Design of a 70-residue minibinder against the ribosome maturation factor RimM of Buchnera aphidicola

The target is RimM, a protein that assists maturation of the small ribosomal subunit; the sequence used here may be one domain of it. Every structure below is a model's prediction, and each reported effect rests on how that model scores the interface, not on any measurement.

Target sequence: MTKKFLNIHLTIAKFGAAHGILGWIRVFSYTEKKENIFDYVPWFIKKEQKIIKILPKYWKILKKTFLVKINDVNNRSMAQKLTNYDILINQKTLPKLNNNEYYWKDIVDCTVFDTNFIKLGRVSELIRTPSNDILVVKASNIKNISQNDMLIPFLHPQIISEVNINNKKIVIKNWKQTFE

Starting minibinder sequence: MKSFTIKFFGRHNFKDREETIKKLIRIAKKKIKKIKEAEKKGNEDEFTFFLEQLKLVIKVLAETLLSEEE

In silico complex, binder last:
Amino acid sequence: MTKKFLNIHLTIAKFGAAHGILGWIRVFSYTEKKENIFDYVPWFIKKEQKIIKILPKYWKILKKTFLVKINDVNNRSMAQKLTNYDILINQKTLPKLNNNEYYWKDIVDCTVFDTNFIKLGRVSELIRTPSNDILVVKASNIKNISQNDMLIPFLHPQIISEVNINNKKIVIKNWKQTFE
Amino acid sequence: MKSFTIKFFGRHNFKDREETIKKLIRIAKKKIKKIKEAEKKGNEDEFTFFLEQLKLVIKVLAETLLSEEE
């Protein structure tokens, strides 16, 4: 049975090169805490139109990456078939966040409104900087200043008034003011 | 009230550094165009808004260029 999780998968890591002759393979973690990828099993890869389940069995740290032993991957040739595939998880296995914390994936595609509930646009991406996160808002196609991408600092309460992930809604204020 | 925090989790949340720089430059060029248009119209509110947006883009671009990629 092919299980399409409503097309909701998150890439958390990537398979690298095979290591040795016994089926070990390098894995590059994308999570902020690198070893957390092993808490989120099962893993999946997407091969053509199929989702294939991958079960890590053992792992060890090698510098800032991992060497991983995958169930039923017992030689170099088998390991090499996994090289360069993205490692996916079902988004439902993500840890529950504290209040006022949000996953990046849940902020993207949110609709952005002002405090008068006028639609301003949709979050197309985020930019992380040393000082803060910046929302890139693809403006609505309206005859005003909203004809191009707006950058909105993700700062509460100065700029971000409300975030409602369930309704894919973000309310902002002070977005026209001069920042000095 | 508490500050809001975005947790980064997985590659879908992140463009590579090169693509981010290219995007920021494209955004800056659009802001400059809008500033010039607002100046010709005498629209002070649009001029100020796009100028502040450009300042933010420049700041973010500088921070991105100065950061090291792992």

The starting design sits on the target through an N-terminal loop and two helices. In the loop, the binder's F4 lies among the target's N100, Y102, F154, H156, I160 and V163, I6 fills a pocket lined by W104, I107, L126, D133 and F154, and K7 pairs with the acidic E101. F9 reaches L10, I12, T31, Y40, L94 and Y103. Helix 1 sets K23 against E125 and I27 against D149 and L151, while helix 2 lays F49, F50, Q53, L56 and V57 along a surface that includes I145, M150, L151 and W175. Each trial alters one or two binder residues and is compared with the baseline, the best design so far.

Trial 1 makes the substitution F8P in the N-terminal loop, and computed binding stays about level, so the baseline is kept. F8 rests on the target's E32 and also hydrogen-bonds to it through its backbone. P8 keeps the contact but loses the hydrogen bond, as might be expected of proline, whose ring limits backbone hydrogen bonding. Elsewhere, the binder's S3 gains a hydrogen bond to the backbone of H156.

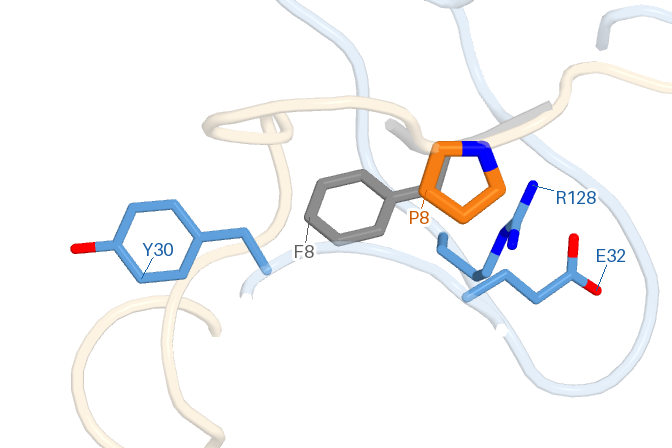
Close-up of F8P near the target's Y30, E32 and R128, with the old side chain in gray, the new one in orange and the target's residues in blue. Only one of the repeated predictions is pictured each time, with dashes for its possible hydrogen bonds; the text follows the consensus of the predictions, so the two can differ.

Trial 2 combines the substitutions F8Y and K59L, and computed binding goes down; the baseline stands. Y8 retains both contacts with E32 and adds one with W104. Position 59, on helix 2, has no steady target contact before or after, although nearby E52 loses its contact with T178. These contacts do not account for the drop, and neither substitution can be singled out.

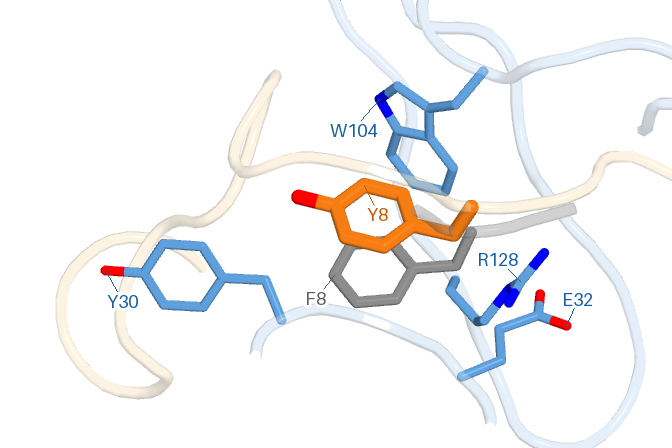
Close-up of F8Y with the target's Y30, E32, W104 and R128.

Trial 3 tests the substitution F4H, which leaves the modelled interaction essentially unchanged, and the baseline stays. H4 still touches N100, Y102, F154 and H156 but gives up the apolar I160 and V163. It gains a hydrogen bond to Y102, and this polar contact possibly offsets the lost apolar ones.

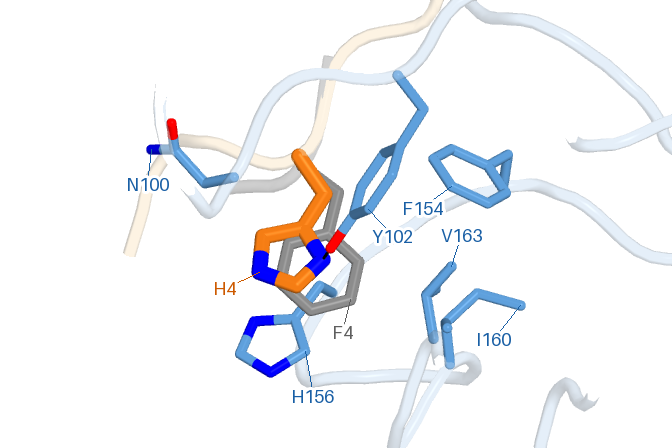
Close-up of F4H with the target's N100, Y102, F154, H156, I160 and V163.

Trial 4 pairs the substitutions M1F and F8Y, with no clear change in predicted stability; the baseline is retained. M1 leans on H156, whereas F1 only grazes P157. Y8 loses the backbone hydrogen bond to E32 but now lies against E32, W104, R128 and D133, with hydrogen bonds to the last two. Tyrosine's hydroxyl plausibly suits that charged pair, yet the gain does not show in the overall result.

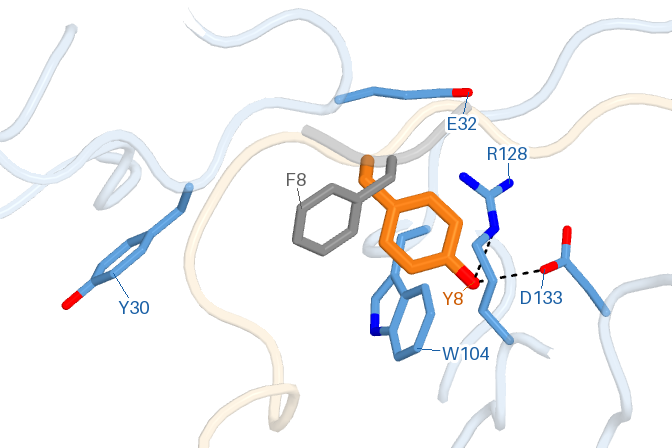
Close-up of F8Y with the target's Y30, E32, W104, R128 and D133.

Trial 5 introduces the substitution E52G on helix 2. It is predicted to stabilize the complex, and the design carrying G52 becomes the baseline. E52 rests on T178, while G52 makes only slight contact with T178 and F179, so the gain does not come from new contacts at the position itself. Instead, K34 now hydrogen-bonds to S146 and to the backbone of Q147, and N43 to the backbone of N144. These added polar contacts may outweigh what is lost, namely F9 against L10 and I12 and L24 against I127.

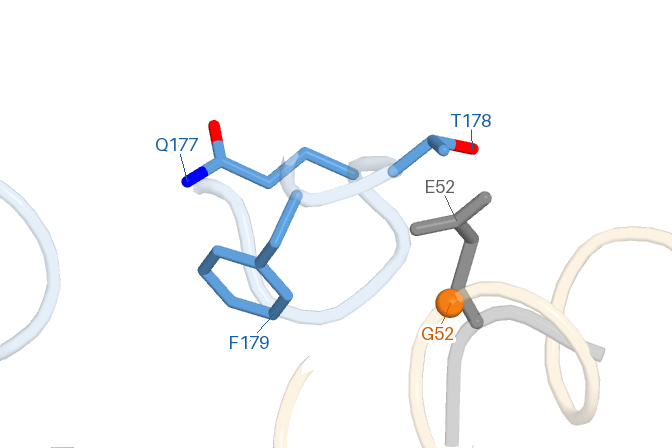
Close-up of E52G with the target's Q177, T178 and F179.

Trial 6 applies the substitution F49T to helix 2, and the modelled interaction gets weaker; the baseline holds. F49 lies against I145, M150 and W175, but T49 reaches only K176. The likely reason is that threonine is too small to replace the aromatic ring. The hydrogen bonds of K34 and N43 to the 144–147 loop also disappear.

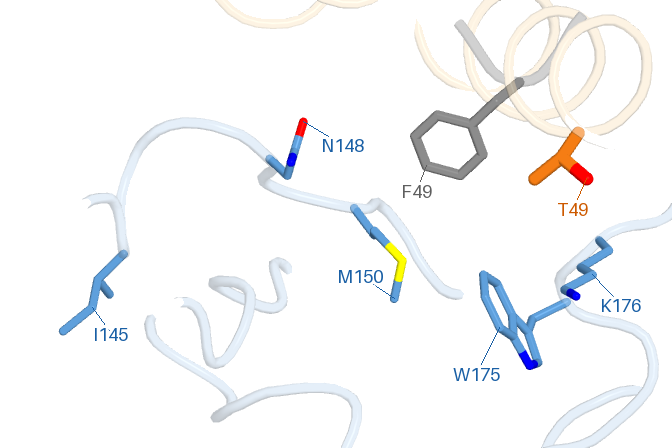
Close-up of F49T with the target's I145, N148, M150, W175 and K176.

Trial 7 brings together the substitutions F4H and T5L, and computed binding goes up; this design, which also keeps G52, is the new baseline. H4 now turns to R128, N132 and D133 and hydrogen-bonds to the backbone of T129. L5 keeps the backbone pairing with Y102, though not with N100, and its side chain rests on F154. Leucine's apolar side chain probably suits that phenylalanine. F4H alone made no clear difference in trial 3, but the baseline was different then, so T5L cannot be given sole credit.

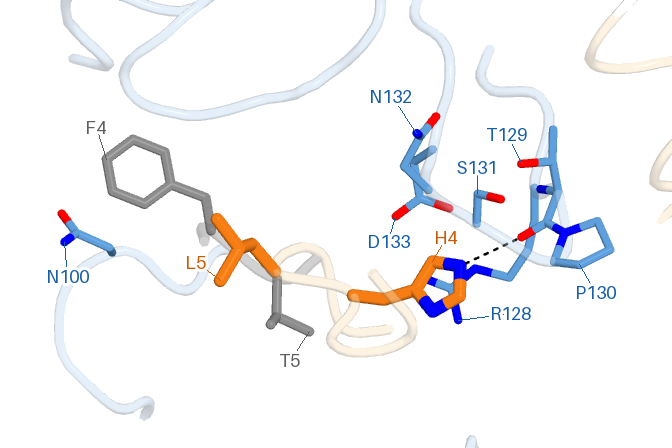
Close-up of F4H and T5L with the target's N100, R128, T129, P130, S131, N132 and D133, the old binder laid onto the new pose.

Trial 8 carries the substitution F9V, and computed binding barely moves; the baseline remains. F9 touches I12, T31, Y40, L94, P95 and Y103, of which V9 keeps T31, Y40 and L94. Valine is smaller but still apolar, which may be why the loss is tolerated.

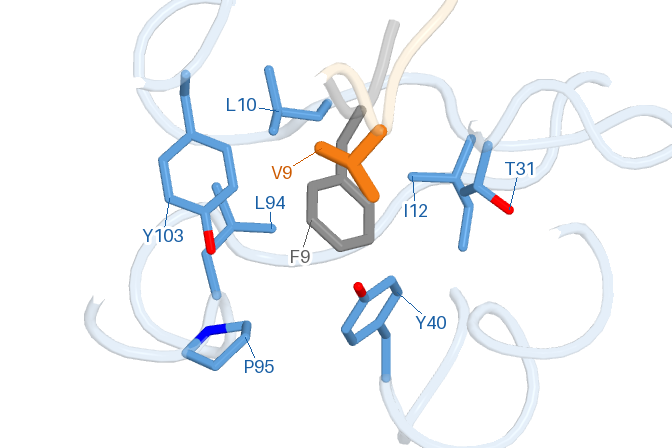
Close-up of F9V with the target's L10, I12, T31, Y40, L94, P95 and Y103.

Trial 9 joins the substitutions S3G and T20S, and the pair is predicted to destabilize the complex, so the baseline is unchanged. G3 gains backbone hydrogen bonding with D133, and H4 adds contacts with S131 and N132. S20 loses only a faint touch on I127, and F9 loses Y40. The contacts do not explain the result.

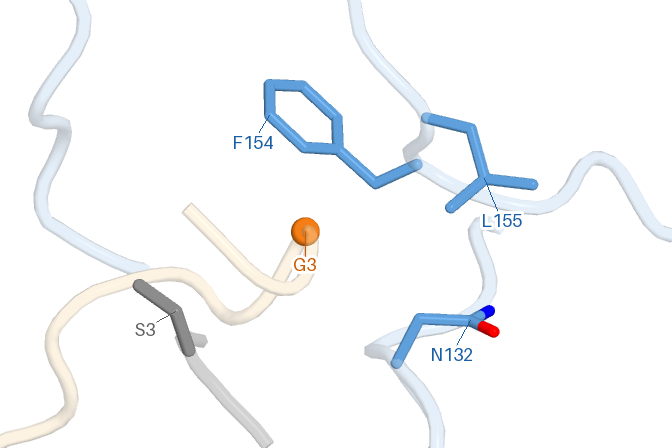
Close-up of S3G with the target's N132, F154 and L155, the old binder laid onto the new pose.

Trial 10 couples the substitutions K23I on helix 1 and E46S on helix 2. The modelled interaction gets weaker, and the baseline stays in place. K23 forms a salt bridge with E125, which uncharged I23 cannot. E46 lies against I145 and hydrogen-bonds to the side chain and backbone of S146, whereas S46 has no steady contact. Either loss could contribute, and the trial does not separate them.

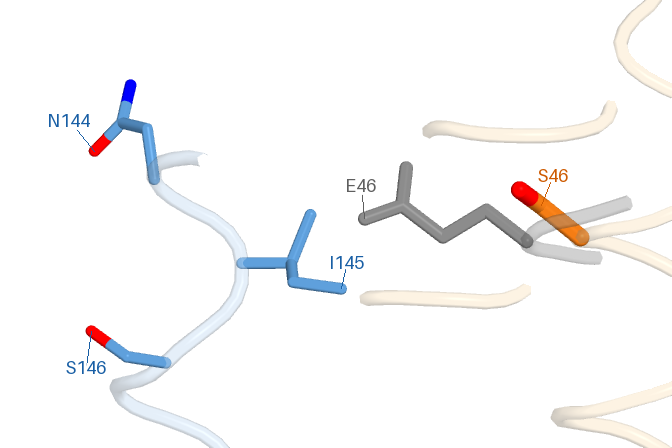
Close-up of E46S with the target's N144, I145 and S146.

Trial 11 makes the substitution E70A at the C-terminus, with no clear effect on computed binding; the baseline carries on. Neither E70 nor A70 has a steady target contact, which fits the flat outcome.

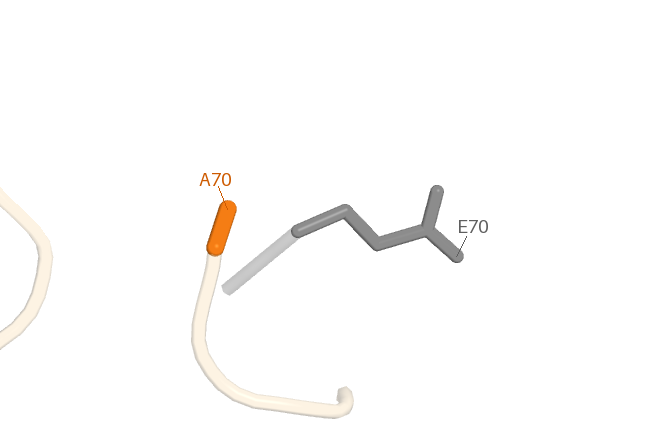
Close-up of E70A, where no target residue is close enough to be drawn.

Trial 12 sets the substitution I27V beside E46K, and computed binding goes down; the baseline is kept. I27 rests on L151, and the shorter V27 has no steady contact. K46 just brushes N144, losing I145 and both hydrogen bonds to S146. Reversing the charge at position 46 may disfavor the old arrangement, but the share of each substitution is unknown. A new salt bridge between K23 and D149 does not make up the difference.

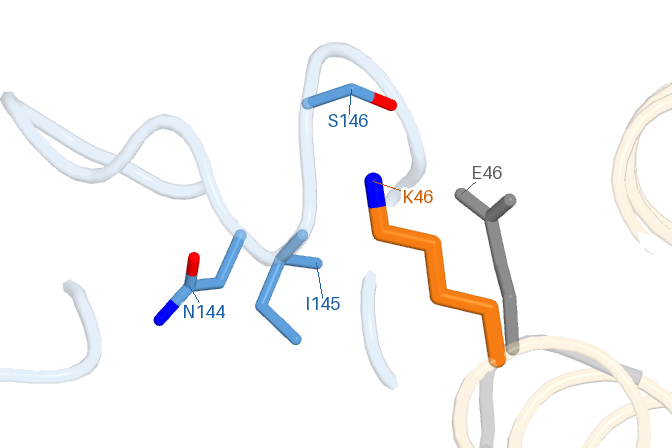
Close-up of E46K with the target's N144, I145 and S146.

Trial 13 places the substitution Q53R on helix 2, and it is predicted to destabilize the complex strongly; the baseline stands. Q53 lies against M150 and L151 and hydrogen-bonds to the backbone of L151. R53 keeps that hydrogen bond and adds one to the backbone of W175, but loses the contacts with both side chains. Arginine may simply be too large here. H4 also swings away from R128, T129 and N132, back toward N100, Y102 and F154.

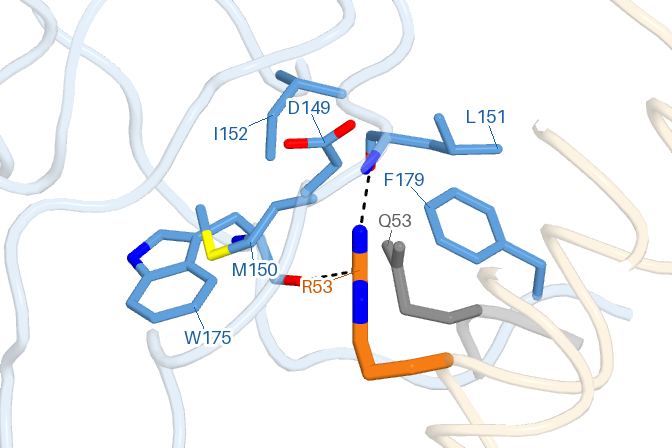
Close-up of Q53R with the target's D149, M150, L151, I152, W175 and F179.

Trial 14 puts the substitution Q53F at the same position, and the modelled interaction again gets much weaker, leaving the baseline as it was. The predicted placement is too uncertain for its contacts to be read. Phenylalanine is also bulkier than glutamine, so size remains a possible reason for both results.

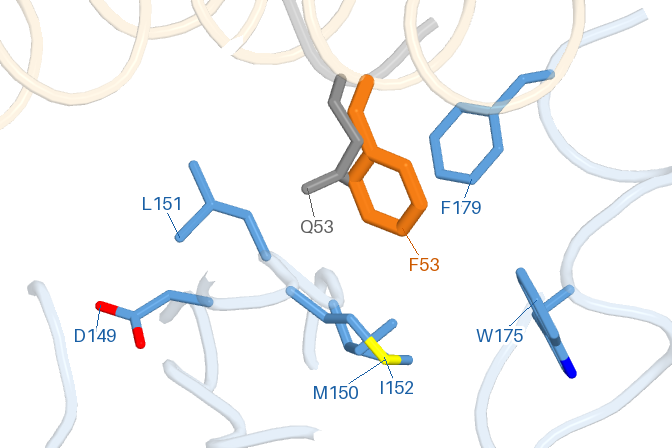
Close-up of Q53F with the target's D149, M150, L151, I152, W175 and F179.

Trial 15 unites the substitutions I6T and K34G, and computed binding goes down; the baseline persists. T6 keeps its backbone hydrogen bond to R128 and adds hydrogen bonds to W104 and D133, but no longer reaches I107. G34 has no side chain with which to hydrogen-bond to S146 and Q147, a probable part of the loss. The two effects are not separated.

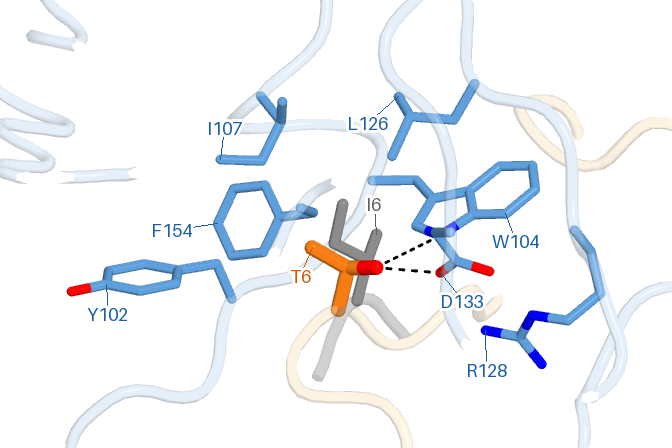
Close-up of I6T with the target's Y102, W104, I107, L126, R128, D133 and F154.

Trial 16 merges the substitutions I6K and F9P, and the overall prediction is about even with the baseline, which is retained. The binder shifts on the target: K6 leaves the pocket for L97 and Y103 and pairs through its backbone with Y102 and W104, while P9 keeps only I12. H4 also leaves R128, T129 and N132. The contacts do not show why so different a pose holds level.

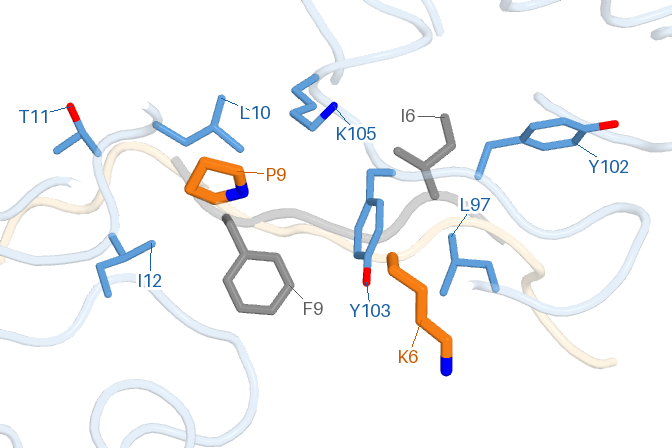
Close-up of I6K and F9P with the target's L10, T11, I12, L97, Y102, Y103 and K105.

The best design overall is therefore the one from trial 7, which carries F4H, T5L and E52G and is predicted to bind far better than the start.

Final minibinder sequence: MKSHLIKFFGRHNFKDREETIKKLIRIAKKKIKKIKEAEKKGNEDEFTFFLGQLKLVIKVLAETLLSEEE

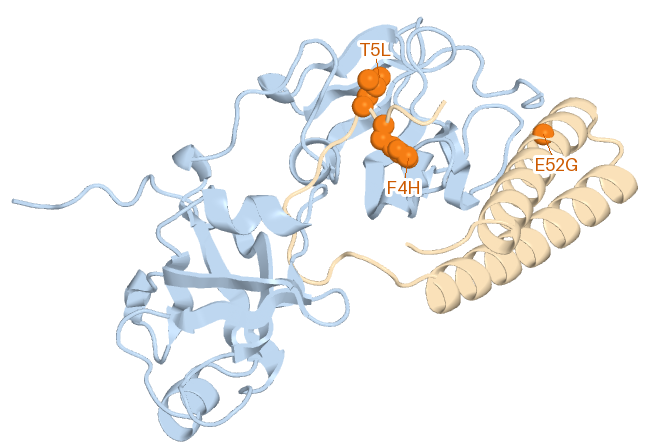
The whole final complex, with the target in pale blue, the binder in pale orange and the side chains that differ from the start as orange spheres.

Taken together, the predictions favor a binder that meets this target with apolar side chains at the center and well-placed polar ones around them. On helix 2, position 49 wants an aromatic ring against I145, M150 and W175, and position 53 wants glutamine, since both larger replacements cost heavily. Position 52 favors glycine over glutamate, although its benefit appears in contacts elsewhere. Around the 144–147 loop, K34 and E46 supply hydrogen bonds worth keeping, and K23 answers the acidic E125; the evidence for all three comes from paired substitutions and is less certain. In the N-terminal loop, histidine at 4 with leucine at 5 is favored as a pair. Isoleucine at 6 suits the pocket around W104 and L126, but lysine there, together with proline at 9, holds level in a shifted pose, so it is not a strict requirement. Position 9 accepts valine as well as phenylalanine, position 8 tolerates proline, and position 70 matters little. What the predictions advise against is bulk at 53, a small polar residue at 49 and, more tentatively, giving up the polar side chains that face E125 and the 144–147 loop.